The site on MraZ, a transcriptional regulator from Pseudodesulfovibrio, posed a mixed chemical problem: exposed hydrophobic and aromatic side chains lay among acidic ones, so a binder had to cover greasy surface without stranding charges. All structures and binding outcomes here were computed, and none was measured.

Target: MKFRGHAHRSLDDKGRLILPPSFKDLILENVPEGYIVLTVFNNQVIGITPTQWDHIESEIEKIKAPDPDVEETKLMLYACYTEVAVNKQGRIALPAQLRKTGGLESDVEVMGAGNHFQIRPAGSFEELMSRRRNIAPQMAEYNVDLKL

Starting minibinder, the first parent: LPPPSPALLARLASYSEERRESLQALLQAAIEAPDEELEELDREQAAQAQQGGGGEQQQQLRQQQQRRRRRRRRRLKPVKEFLEAFQAT

Co-folded model of the target and the binder:
């Protein structure tokens, strides 16, 4: 299951948004629990499946060292954890504290990132597009050729 | 989520009063946030009880409610413990 693509969305007065149709369809077809997990990672609001959350929790709990950066990361993952239902129209509710933590206002961008999606402030996609990089030389160093 | 290490406690103690208040509000909101799915399951349970619905459906709803409550308790216990340690600083 892979989340691909990007869409601009508006939050309603109650902090709800409509997922891109392809994201909704993927979730409704492949997530029998009927909910997704929203949380914060790297200051980014992310949406993941319950299965992906179980994997993340299993992995992050392996880190035992008293590293305050890791501890803050664990704290944010747990404190911002929210189970949100996905209805037939693809509507999800973003809790007020999650919106505040993620810097989300009435306009947001929903971006697929493979095994998860991101909900980002408006304008963040244009910022990414403004970065001009030719990655082909670096991919060749890793023996990767996209044939583009 | 383990209890905060001395290094993290020192970092938290160095936060401005505003940043500490924001973190405390976030942790409190996480603990106090209503579980809308449990509320929906509770409404479904009440509606079936009024209609005299079949025992198998009522038992399935009760099991869903119990599993979701247990999951929520497990998730929130370490957050509550962290908040207590944070407030003691």

## Design 1: R11P/A29M

Next to the parent, R11P/A29M was predicted to bind worse. Binder Arg11 had formed salt bridges with target Asp69 and Glu72, and binder Ala29 had touched target Gln97. The variant could not be placed reliably. Proline removes the charge and disrupts helices, a plausible cause, but the edits were not separated.

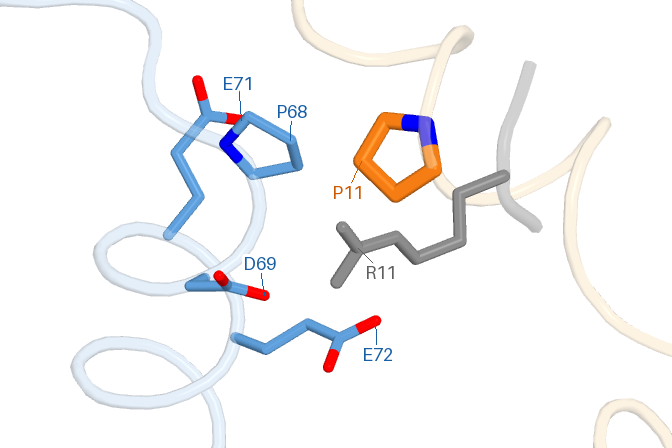
R11P laid onto the parent's pose by target Asp69 and Glu72, with the old side chain gray, the new one orange and target residues blue. Throughout, dashed lines are the polar contacts of just the one model drawn; the text counts only contacts that most of the models share.

## Design 2: P2S

With P2S, predicted recognition of the target was better. Pro2, in the binder's opening loop, had only grazed target Lys74, and serine made no lasting contact, so the contacts did not explain the gain. This became the parent.

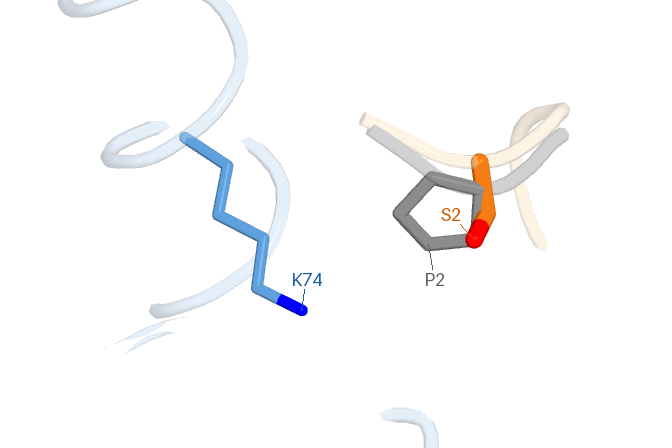
P2S near target Lys74.

## Design 3: L41H/Q45L

With L41H/Q45L, the modelled association seemed to improve. Neither position in binder helix 3 had held a steady contact. Now His41 rested against target Ala85, while Leu45 stayed free. Binder Arg71 gained a hydrogen bond to target Tyr35, although binder Arg68 lost its salt bridge to target Glu83. The histidine's contact may have helped, but credit belongs to the pair, and both were kept.

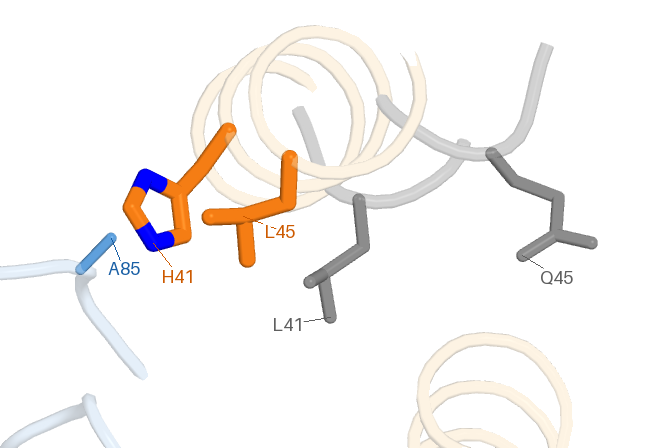
L41H/Q45L and target Ala85, with the old binder laid onto the new pose.

## Design 4: A29D/E40R

A29D/E40R behaved as a compromised binder in the prediction. Binder position 29, in helix 2, still touched target Gln97, position 40 remained out of contact, and binder His41 left target Ala85. Aspartate is a poor helix former and costly to bury, which may have contributed. The parent stayed.

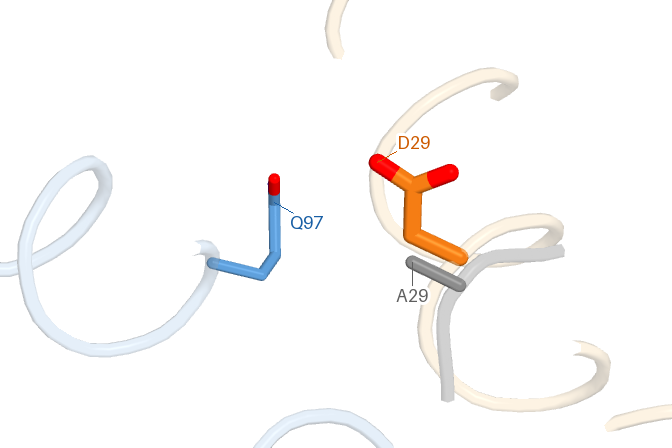
A29D beside target Gln97.

## Design 5: L1S

L1S was predicted to bind less well than the parent. Binder Leu1 had nestled against target Lys74, Leu75 and Tyr78, with a backbone hydrogen bond to target Glu61. Serine merely brushed Glu61. Losing that hydrophobic cover probably hurt in this parent, which was retained.

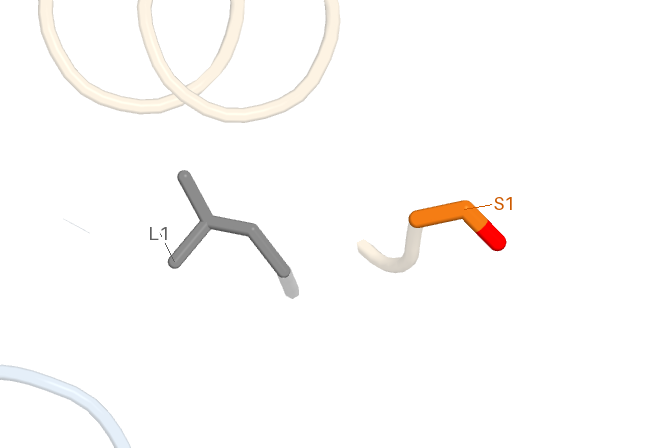
L1S, with the old binder laid onto the new pose.

## Design 6: Y15M

With Y15M, computed recognition was essentially intact. Binder loop residue Tyr15 had hydrogen-bonded to target Glu72, whereas methionine, with no hydroxyl, held no contact. That bond apparently added little, and the parent was unchanged.

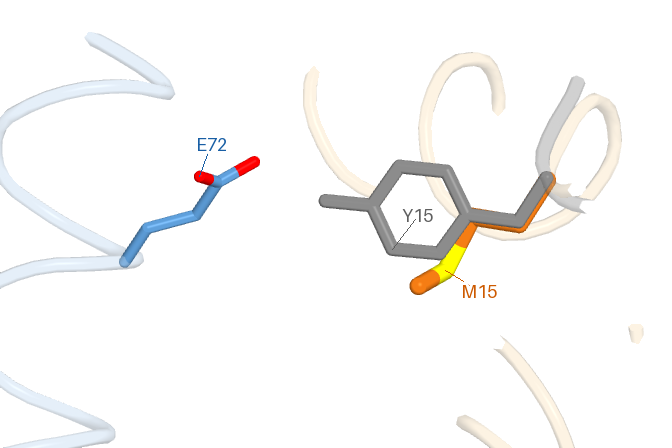
Y15M near target Glu72.

## Design 7: L1F

With L1F, the modelled association deteriorated sharply. Binder Phe1 kept contact with target Tyr78 but gave up leucine's contacts with target Glu61, Lys74 and Leu75. Hydrophobicity alone was evidently insufficient, perhaps because a rigid ring could not fit where the branched chain had. Leu1 stayed.

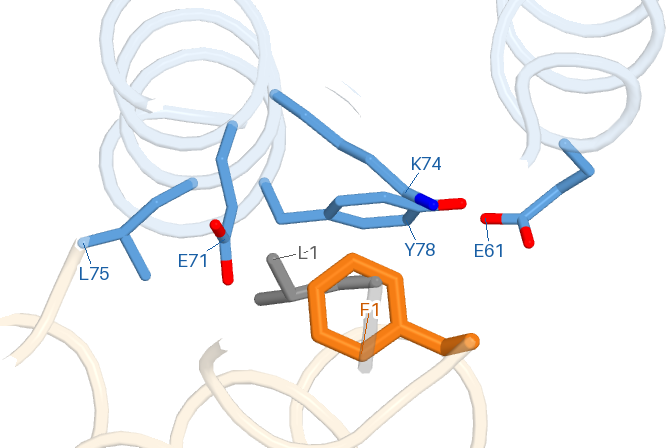
L1F among target Glu61, Lys74, Leu75 and Tyr78.

## Design 8: L38A/R75K

L38A/R75K came out as a weaker predicted binder. Shortening Leu38, in binder helix 3, removed its contact with target Ala85, while binder Lys75 lay against target Tyr81 as arginine had. The lost packing was the more visible suspect, though this design could not assign blame. Neither edit was kept.

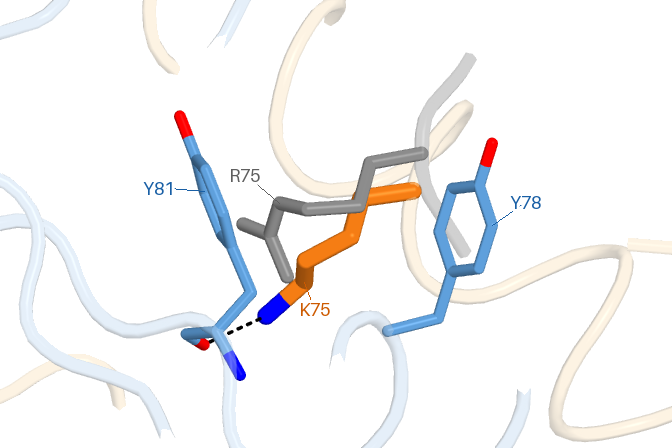
R75K by target Tyr78 and Tyr81.

## Design 9: L1S/P78A

Next to the parent, L1S/P78A was predicted to bind better. Binder Ser1 again lost leucine's contacts, but Ala78 in binder helix 4 met target Tyr78, which proline had not steadily reached. The pose shifted, and binder Arg19 formed a salt bridge with target Glu72.

Since L1S alone had hurt this same parent, P78A made the difference. Alanine restores a backbone NH and may have let the helix settle against the target. This pair became the parent.

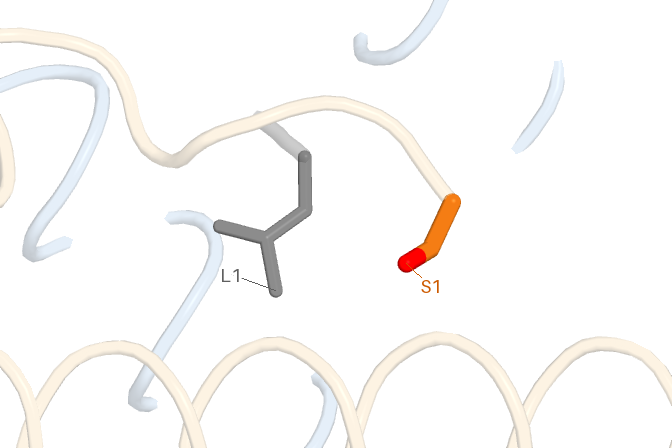
L1S, with the old binder laid onto the new pose.

## Design 10: F82D

With F82D, predicted recognition was poorer. Phe82 in binder helix 4 had covered target Lys74, Leu75 and Tyr78. Aspartate held none of them, and the pose moved. A short carboxylate presumably could not replace a ring on this largely nonpolar patch, so Phe82 stayed.

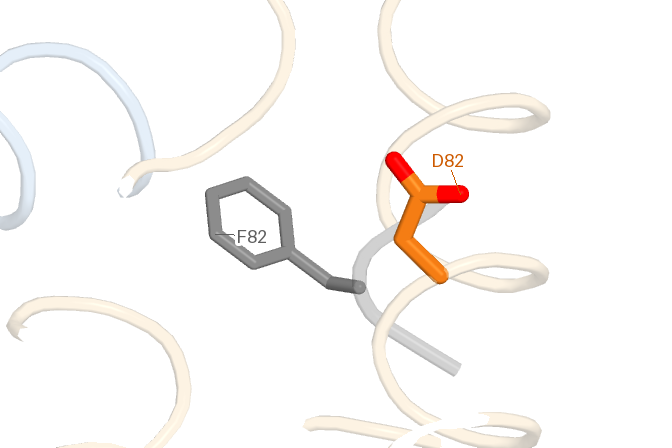
F82D, with the old binder laid onto the new pose.

## Design 11: L45F

With L45F, the computed association seemed to weaken. Binder Leu45 had skimmed target Glu33, and phenylalanine skimmed target Pro32 instead. The extra bulk bought no firm packing, and contacts around binder helix 1 rearranged, leaving no clear local explanation. The edit was dropped.

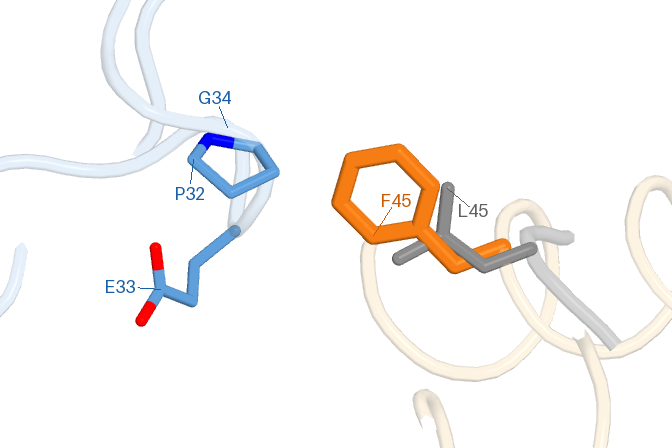
L45F near target Pro32, Glu33 and Gly34.

## Design 12: R68P

R68P behaved as a severely compromised binder in the model. Binder Arg68 had leaned on target Tyr35 and paired with target Glu83, both of which proline hardly reached. Losing the charge and distorting helix 4 could each have contributed. The parent stood.

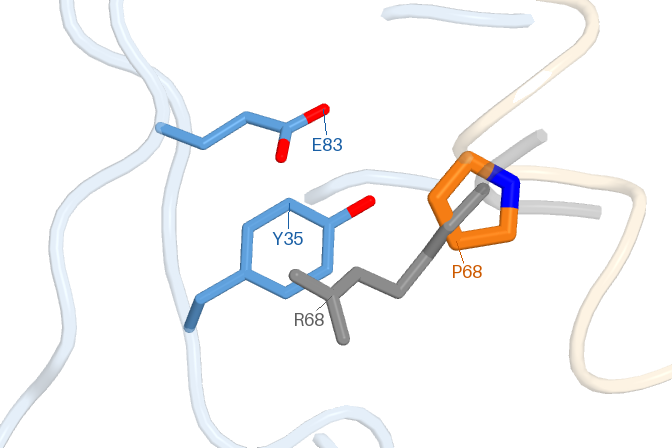
R68P beside target Tyr35 and Glu83.

## Design 13: L12V/R71V

L12V/R71V was predicted to bind far worse than the parent. Binder position 12, in helix 1, lost only a glancing contact with target Leu75. Binder Arg71 had hydrogen-bonded to target Tyr35 and formed a salt bridge with target Asp54, whereas valine offered only nonpolar contact with target Trp53 and Tyr81. The polar losses looked more serious, but valine is also a weak helix former at either position. Both edits were discarded.

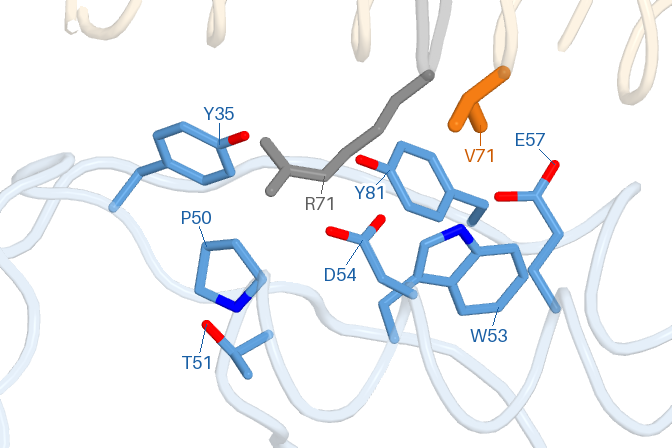
R71V among target Tyr35, Trp53, Asp54 and Tyr81.

## Design 14: L38A/Q64R

With L38A/Q64R, modelled recognition declined. Binder Ala38 lost leucine's contact, in this pose with target Glu83. Arg64 in binder helix 4 touched target Pro32 and Glu33 as glutamine had, without adding a salt bridge. L38A had now appeared in both this pair and design 8, suggesting, without proving, that leucine mattered. The parent remained.

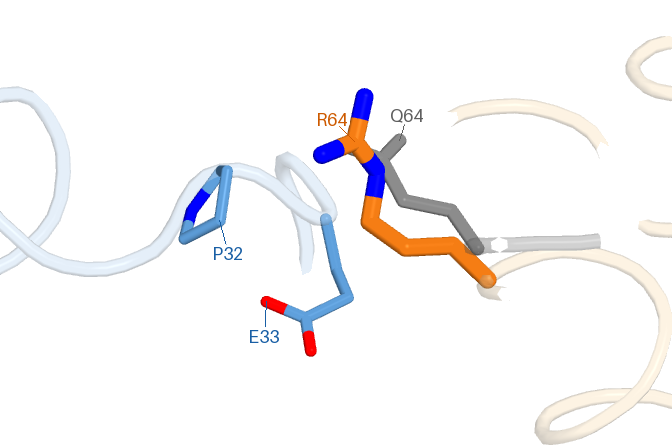
Q64R by target Pro32 and Glu33.

## Design 15: L8N/L38F

With L8N/L38F, the predicted association deteriorated greatly. In binder helix 1, Leu8 had lain against target Glu71, and asparagine hydrogen-bonded to it and to the backbone of target Pro66. However, binder Ser5 lost its bond to Glu71, and binder Phe38 scarcely reached target Glu83. The new bonds may not have repaid the cost of burying an amide, or the ring may have fitted badly. Neither edit was retained.

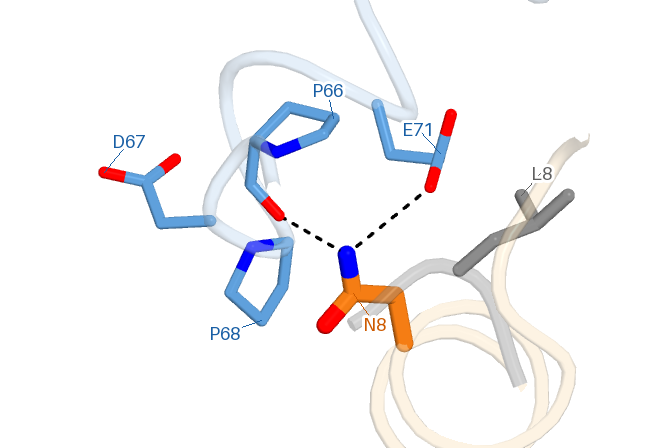
L8N among target Pro66, Pro68 and Glu71.

## Design 16: R75K

R75K alone behaved as an improved binder in the prediction. Arg75 in binder helix 4 had touched target Tyr78 and Tyr81. Lysine stayed against Tyr81 and hydrogen-bonded to its backbone, perhaps because the smaller charged tip fitted there. Binder Leu26 also regained target Met76. This sharpened the suspicion of L38A in design 8, although the parents differed. R75K was kept.

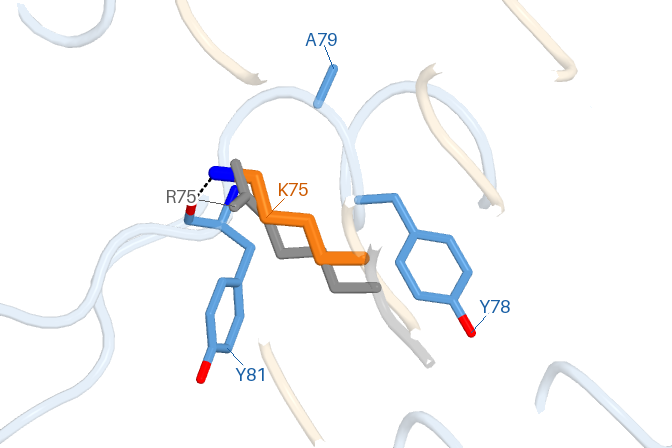
R75K by target Tyr78, Ala79 and Tyr81.

## What the predictions favor

Design 16 was the best overall, carrying L1S/P2S/L41H/Q45L/R75K/P78A, and was predicted to bind far better than the start, with a confidently modelled interface.

Final sequence: SSPPSPALLARLASYSEERRESLQALLQAAIEAPDEELEEHDRELAAQAQQGGGGEQQQQLRQQQQRRRRRRRRKLKAVKEFLEAFQAT

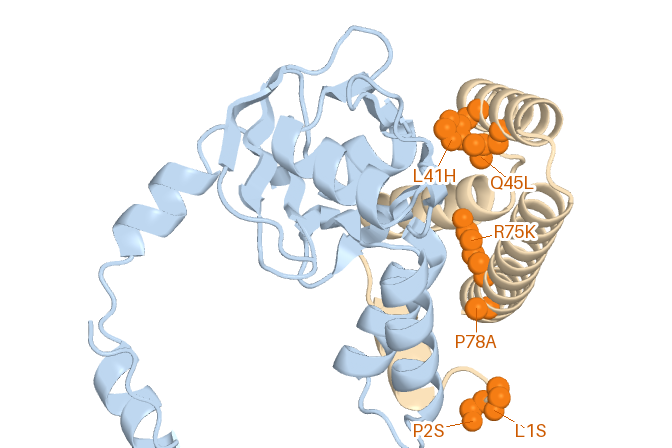
The final complex, with the target pale blue, the binder pale orange and changed side chains as orange spheres.

The predictions favored nonpolar cover for the target helix running from Lys74 to Cys80. The binder supplied it with aromatic Phe82, small Ala78, and Val79, Leu26 and Ala30. Binder Leu1 was dispensable in the company of P78A.

Around that patch, the models favored long, positive side chains: binder Arg11 for target Asp69 and Glu72, Arg68 for target Glu83, and Arg71 for target Asp54, with binder Lys75 reaching the backbone of target Tyr81. Binder Leu38, His41 and Leu45 gathered around target Tyr35, and binder Leu8 lay along target Glu71 and Glu72. Several of these preferences rest on paired edits or contacts alone.

The predictions argued against proline within contacting helices, aspartate at binder position 82, and phenylalanine replacing leucine at binder positions 1 and 45. Hydrogen bonds alone were an unreliable guide, since one could be lost at little predicted cost and new ones could accompany a large decline.